The target is a surface-adhesin E family protein from Pandoraea.

Target sequence: MRKMMGLLLAAITSSTYAAEWIKAYEDNGVTIMVDNLSIQQSADSVTMWQRFQYKGTPSNPKISGKKVSHTVSRAMYRCADRSSATLSRVVYDSYGNVLQSGNWSIPIFSPVVPDTLGEAVLDVLCQR

Starting binder sequence: EIIKKKVSPDIEVEVSDGKLKVTVNGNPVTIDVSDGDKVNVNVSMTKEQLEKVYDIIKEVLKKDFGFDDDQVDFVFDFIKGQ

The predicted pose of the binder on its target:
């Protein structure tokens, strides 16, 4: 369904969707946002689009010497065992160039490491 | 130019200009670095299957794509979804 909005689509629901980015965590180096409209809850997991926006500090992640501006990724979190898997990820520089992209058709779950950005998202999603 | 190699009964490797495909029992991972500095991956295998072919991927990235150890480590973390 890639049809653009027409006259009938003054309602926004059928061709173009705005994300609703909600700040989940923020410190001096990064803002983490979750797209509230993309949240899909299942019995065992929560899937949504997330954005990590870096603030240009010296600790910004780098890829091949290029500073990462932000990432947009679709992730699945399992609250019961505190694990996560990435389903899609795009990494951008400050000019909007894609530095890396990936798609995973089979989720690869790993434990969420304490004191990482993934734990910040997990805690918000799982309310623990 | 496409170079295809059957490494073992269950592992196939396909290398072309900036593209690597490794298949374990028909389940592929592809790594595409043909577009300048950009890296694209598509992963359709389990963590256990990826572990079987890590050394193969590393050697191709270094010898055929010219990556150093840090670049290889970053790509492997990326294909694990981390």
């Amino acid at each position: 369904m890639r049809k653009m909005m027409g006259l009938l689509l003054a309602a926004i629901t059928s061709s173009t969707y705005a994300a609703e980015w909600i700040k989940a965590y923020e410190d001096n180096g990064v803002t983490i946002m979750v797209d509230n409209l993309s949240i899909q809850q299942s019995a065992d997991s929560v899937t949504m689009w997330q954005r990590f926006q870096y603030k240009g500090t010296p600790s910004n992640p780098k890829i091949s010497g290029k500073k990462v501006s932000h990432t947009v990724s679709r992730a699945m979190y399992r609250c019961a065992d505190r694990s996560s898997a990435t389903l899609s990820r795009v990494v951008y520089d400050s000019y909007g160039n894609v530095l890396q992209s990936g798609n995973w058709s089979i989720p690869i779950f790993s434990p969420v490491v304490p004191d990482t950005l993934g734990e910040a998202v997990l805690d918000v999603l799982c309310q623990r | 130019e496409i170079i295809k190699k059957k490494v073992s009964p269950d592992i196939e490797v396909e290398v072309s200009d900036g593209k690597l495909k490794v298949t374990v029992n028909g389940n592929p991972v592809t790594i595409d670095v043909s577009d300048g500095d950009k890296v694209n991956v598509n992963v359709s295998m389990t963590k256990e299957q990826l572990e079987k072919v890590y050394d193969i991927i590393k050697e191709v990235l270094k010898k055929d794509f010219g990556f150093d150890d840090d670049q290889v480590d970053f790509v492997f973390d990326f294909i694990k979804g981390q």

Every structure and binding outcome here comes from computed predictions, not measurements.

## Mutant 1: Ile79Ser

Binder Ile79, in helix 2, hydrogen-bonds through its backbone to target Trp104. Once Ile79Ser is introduced, the binder is predicted to bind far more weakly. No reliable docking emerges. Serine offers the same backbone, so the isoleucine side chain probably helps hold the helix in place.

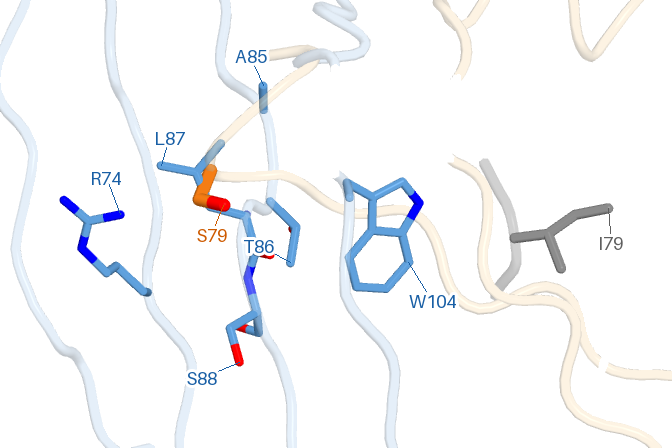
Ile79Ser overlaid on the earlier pose, with the old side chain gray, the new one orange and target residues, including Thr86 and Trp104, blue. Dashes in these pictures mark polar contacts in a single prediction; some don't hold up in repeat predictions, and the text doesn't count them.

## Mutant 2: Val43Tyr

Binder Val43, in strand 5, pairs its backbone with target Asn103 and Ser105 and rests against Trp104. In the model, Val43Tyr renders the binder less sticky toward the target. Tyrosine reaches target Ile106 and Ile108, but the local strand pairing and Trp104 contact disappear, as does binder Asp37's salt bridge. The large ring may pry the strands apart.

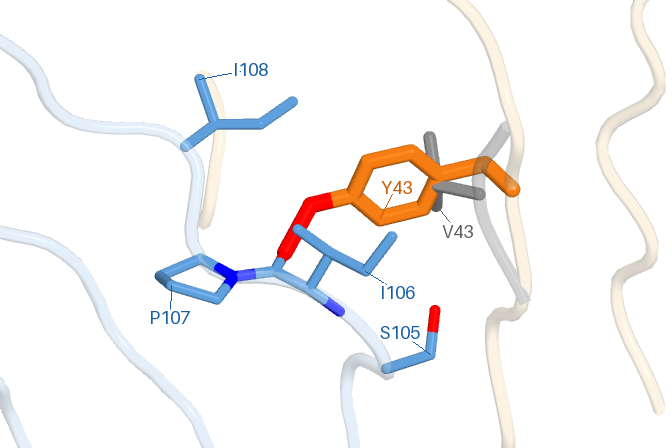
Val43Tyr near target Ser105, Ile106 and Ile108, with the old binder overlaid on the new pose.

## Mutant 3: Lys5Tyr

Binder Lys5, in strand 1, has no lasting contact with the target. Lys5Tyr leaves predicted binding basically where it was. Tyrosine also stays clear of the target, which probably explains the indifference.

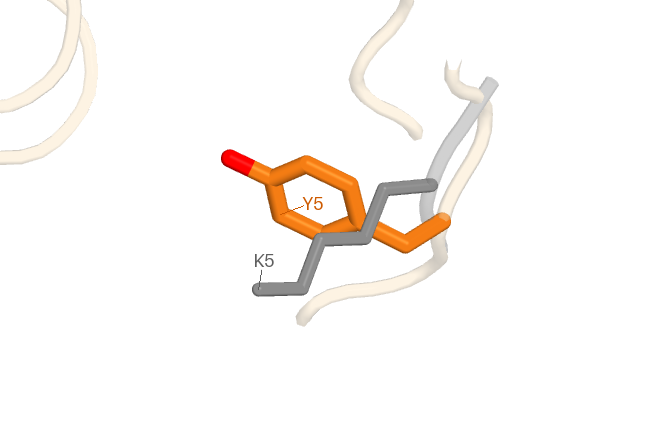
Lys5Tyr, with no target residue close enough to draw.

## Mutant 4: Val41Arg

Binder Val41, midway along strand 5, pairs with the backbone of target Ser101 and Asn103 and leans on Trp104. Val41Arg places far below the working design in predicted binding. The complex has no dependable arrangement, suggesting that a long, charged side chain cannot fit where the strands meet.

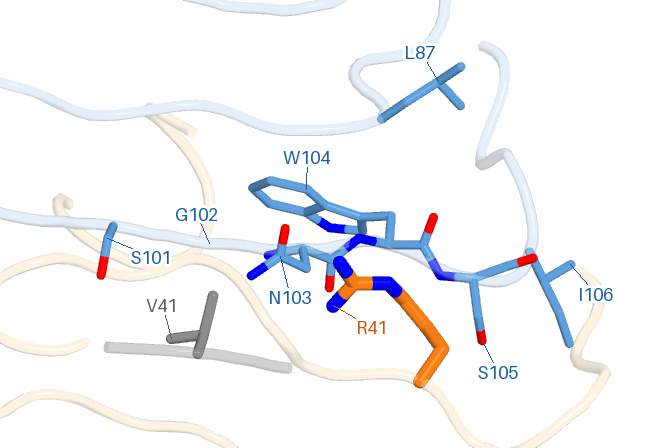
Val41Arg overlaid on the earlier pose, near target Ser101, Asn103 and Trp104.

## Mutant 5: Gly81Glu

Binder Gly81, in the tail after helix 2, makes backbone hydrogen bonds to target Thr86 and Arg89. With Gly81Glu in place, the binder is expected to bind more weakly. Those bonds vanish, and glutamate only grazes Arg89 despite their opposite charges. Glycine's small size and flexibility likely let the backbone approach closely.

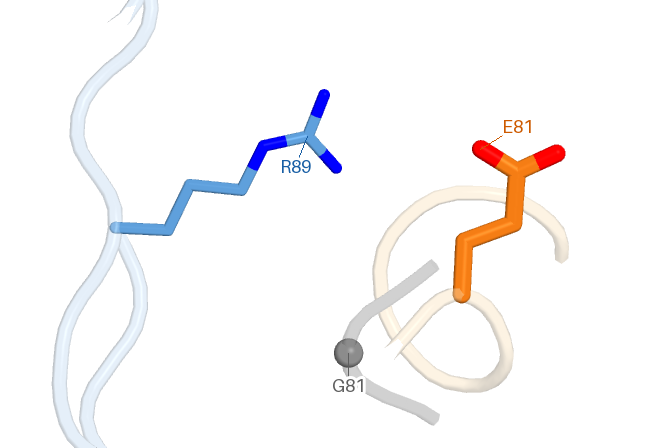
Gly81Glu near target Arg89, with the old binder overlaid on the new pose.

## Mutant 6: Lys80Arg

Binder Lys80, at the end of helix 2, only brushes target Trp104 and Ile108. As modelled, Lys80Arg makes the binder stickier toward the target, and it joins the working design. Arginine keeps the positive charge and the same glancing contacts, so the contacts do not explain the gain.

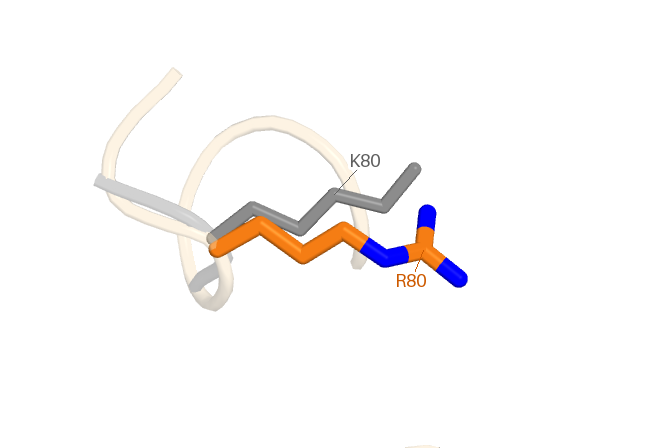
Lys80Arg, with no target residue close enough to draw.

## Mutant 7: Asn40Pro

Binder Asn40, in strand 5, hydrogen-bonds to target Ser101. Asn40Pro pushes predicted binding sharply downward. The binder has no convincing placement on the target. Proline lacks an amide hydrogen and constrains the backbone, so it probably distorts the pairing strand.

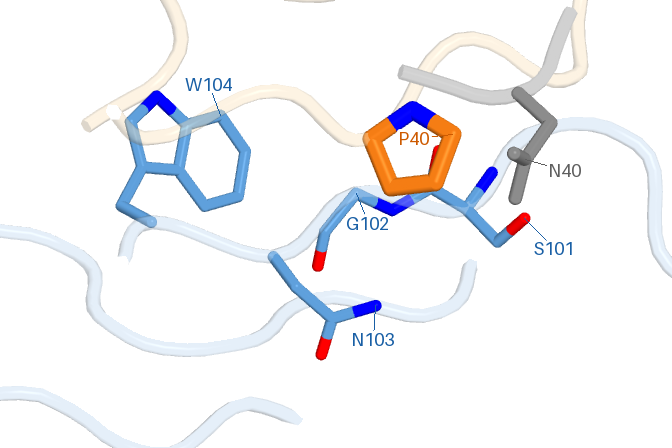
Asn40Pro overlaid on the earlier pose, beside target Ser101 through Trp104.

## Mutant 8: Ile79His

Ile79His replaces the binder isoleucine whose backbone bonds to target Trp104. The prediction places it far below the working design. No trustworthy complex results. Histidine is bulkier than serine but still polar, suggesting that size alone cannot substitute for isoleucine's shape and hydrophobicity.

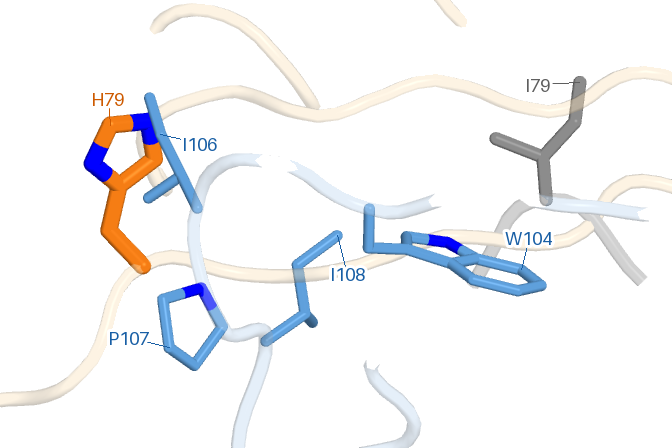
Ile79His overlaid on the earlier pose, near target Trp104, Ile106 and Ile108.

## Mutant 9: Phe78Leu

Binder Phe78, in helix 2, lies across target Arg89, Gln100, Ser101, Gly102 and Trp104. Once Phe78Leu is introduced, predicted binding becomes tighter, and the change is kept. Leucine retains Gln100 and Trp104, while binder Lys47 loses target Ile108 and binder Phe74 loses target Gln100. A smaller hydrophobic group may seat more comfortably, though the contacts alone do not account for the improvement.

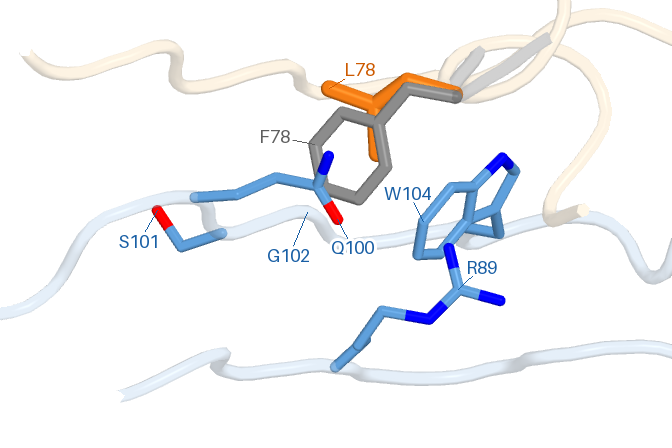
Phe78Leu among target Arg89, Gln100, Ser101, Gly102 and Trp104.

## Mutant 10: Met45Ile

Binder Met45, in the loop after strand 5, skims target Ile106 and Ile108. In the model, Met45Ile renders the binder about as sticky as before, so methionine stays. Isoleucine seems just as peripheral, and binder Lys47 regains target Ile108 without evident benefit.

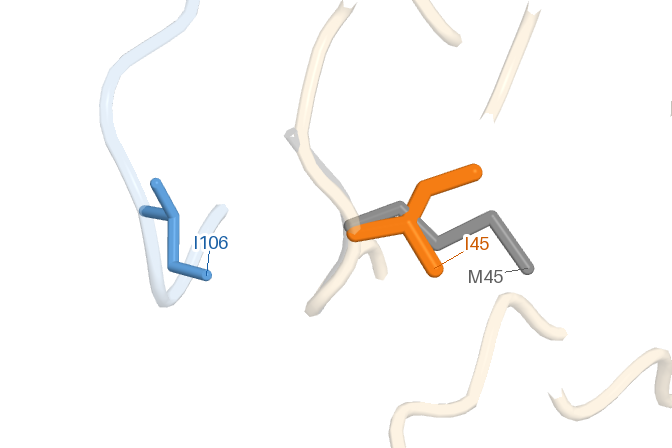
Met45Ile beside target Ile106.

## Mutant 11: Met45Gln

Met45Gln puts a polar amide where the binder's methionine lightly meets target Ile106 and Ile108. Computed binding basically does not move, and the change is dropped. Glutamine makes the same faint contacts, so this position probably buries too little surface for polarity to matter.

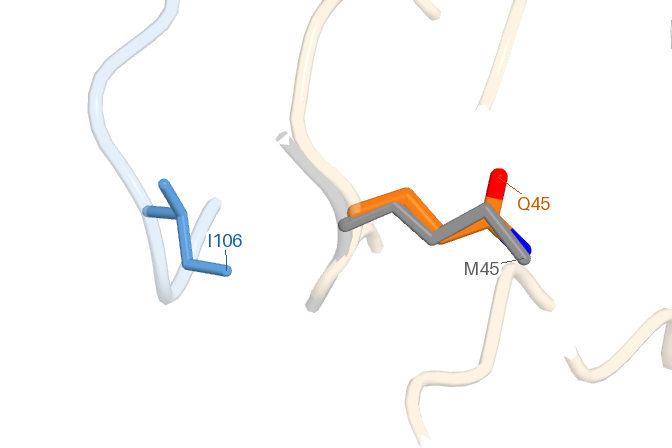
Met45Gln beside target Ile106.

## Mutant 12: Ile79Tyr

Ile79Tyr brings a large aromatic ring to the binder position whose backbone bonds to target Trp104. Its predicted binding falls far below that of the working design. The binder shifts, and tyrosine settles against target Ile63 instead. Some contacts form elsewhere, but binder Val41, Leu78 and Gly81 lose their holds on target Trp104, Gln100 and Thr86, respectively. Together with serine and histidine, this suggests that seating helix 2 requires a compact aliphatic side chain.

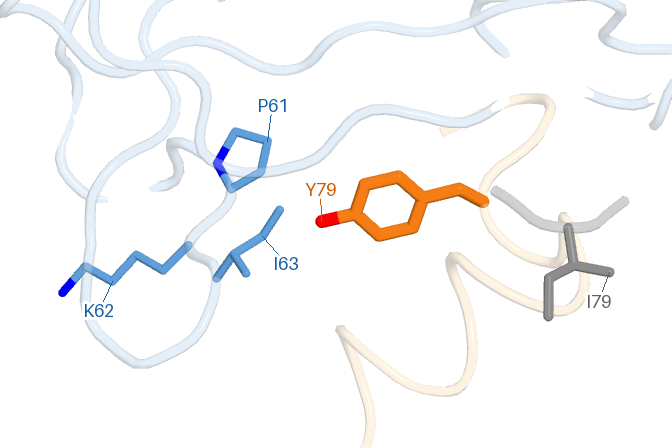
Ile79Tyr near target Pro61, Lys62 and Ile63, with the old binder overlaid on the new pose.

## Mutant 13: Asp37His

Binder Asp37, in the loop before strand 5, forms a salt bridge with target Lys66. With Asp37His introduced, predicted binding is neither clearly tighter nor weaker, and aspartate stays. Histidine only grazes target Lys66, Val98 and Leu99, while binder Lys38 gains contact with Leu99. The bridge may contribute little, or the new packing may offset its loss.

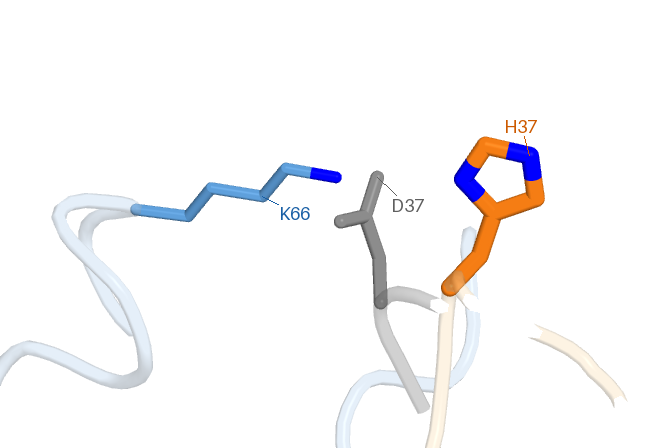
Asp37His beside target Lys66.

## Mutant 14: Phe74Asp

Binder Phe74, in helix 2, rests against target Ile63. As modelled, Phe74Asp renders the binder stickier, and it enters the working design. Aspartate hydrogen-bonds to the backbone of target Ser64, and its own backbone bonds to target Gln100. Binder Asp37, Lys47 and Leu78 gain packing, while strand 5 gives up some contacts, including binder Val41's with target Trp104. This target loop likely suits a short hydrogen-bond acceptor better than a hydrophobic ring.

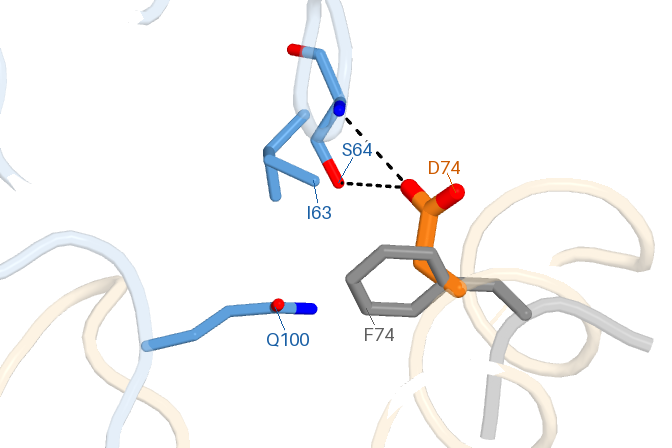
Phe74Asp with target Ile63, Ser64 and Gln100.

## Mutant 15: Val41Arg

Val41Arg now enters a design in which binder Val41 pairs with target Ser101 and Asn103 but no longer leans on Trp104. It drives predicted binding steeply downward. Again no reliable docking appears, which points to arginine's bulk or charge more than to lost tryptophan packing.

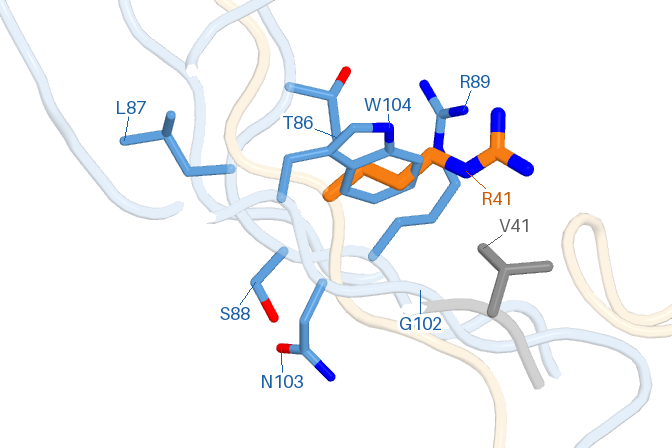
Val41Arg overlaid on the earlier pose, near target Leu87, Arg89 and Trp104.

## Mutant 16: Met45Ala

Met45Ala trims away most of the binder side chain that skims target Ile106 and Ile108. The prediction places it roughly level with the working design, which is retained. Alanine remains in marginal contact, reinforcing the inference that this side chain does little for binding.

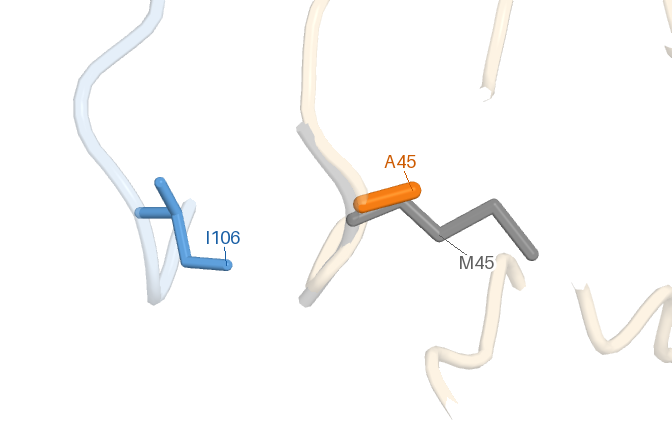
Met45Ala beside target Ile106.

## Mutant 17: Thr30Ile

Binder Thr30, in strand 4, makes no persistent target contact. Once Thr30Ile is introduced, expected affinity is about the same, so threonine stays. Isoleucine does not engage the target either, and the fold apparently tolerates another beta-branched residue.

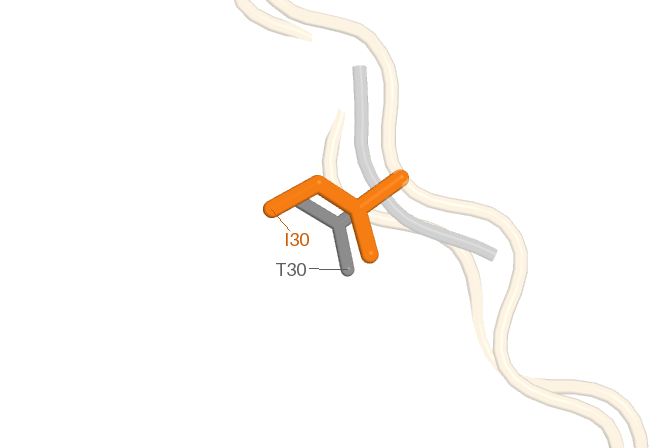
Thr30Ile, with no target residue close enough to draw.

## Mutant 18: Lys38Thr

Binder Lys38, just before strand 5, brushes target Val98 and Leu99. In the model, Lys38Thr leaves the binder about equally sticky and is not kept. Threonine nestles against Val98 and hydrogen-bonds to its backbone, but binder Asp37 loses packing against target Lys66. These effects may cancel.

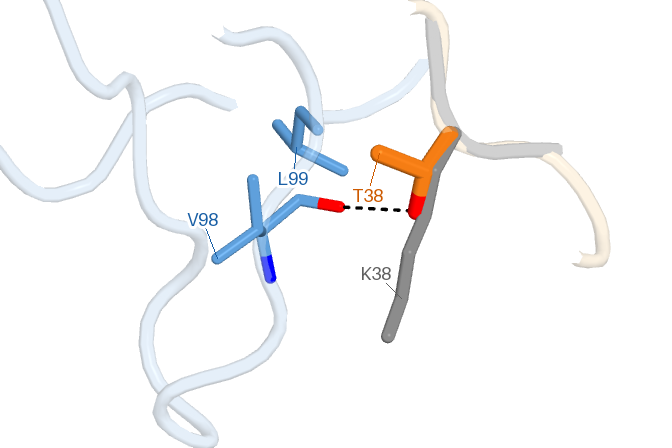
Lys38Thr beside target Val98 and Leu99.

## Mutant 19: Val39Asn

Binder Val39, in strand 5, pairs with the backbone of target Leu99 and Ser101. Val39Asn pushes predicted binding downward, so valine stays. The pairing survives, but binder Asp37 and Leu78 lose packing against target Lys66 and Ser101, respectively. Asparagine is polar and less suited to strands than valine, which probably loosens the surrounding structure.

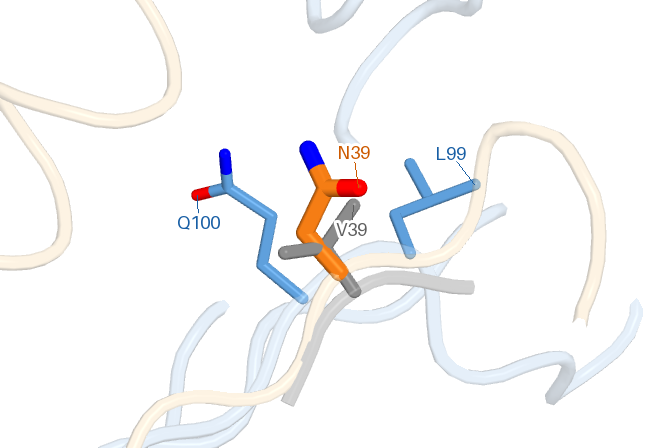
Val39Asn beside target Leu99 and Gln100.

## The final design

The best design carries Lys80Arg, Phe78Leu and Phe74Asp. It is predicted to bind far better than the starting binder, with a confidently modelled interface.

Final sequence: EIIKKKVSPDIEVEVSDGKLKVTVNGNPVTIDVSDGDKVNVNVSMTKEQLEKVYDIIKEVLKKDFGFDDDQVDDVFDLIRGQ

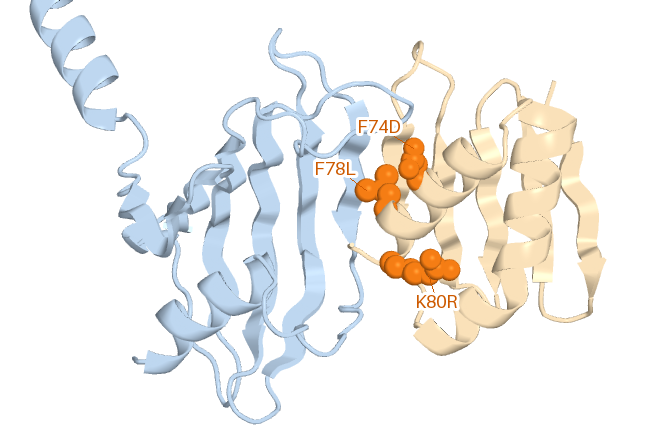
The final complex, with the target pale blue, the binder pale orange and the changed side chains as orange spheres.

## What this target wants

The predictions favor a binder strand paired with the target's backbone from Leu99 to Ser105. Binder Val39, Val41 and Val43 carry that pairing, and compact, beta-branched hydrophobic side chains appear to suit them. Avoid asparagine at 39, arginine at 41, tyrosine at 43 and proline at the intervening position 40.

Binder helix 2 and its tail supply the other main part of the interface. Here the predictions favor aspartate at 74 to meet the backbone of target Ser64, leucine over phenylalanine at 78 and, for unclear reasons, arginine over lysine at 80. Keep binder Ile79, where small polar and aromatic replacements alike are very costly, and Gly81, whose backbone reaches target Thr86 and Arg89.

Binder positions 5, 30, 37, 38 and 45 tolerate the substitutions tried, with little effect on predicted binding. An added contact at the edge, as with Lys38Thr, need not help, while a residue that bonds only through its backbone, like Ile79, can still depend heavily on its side chain.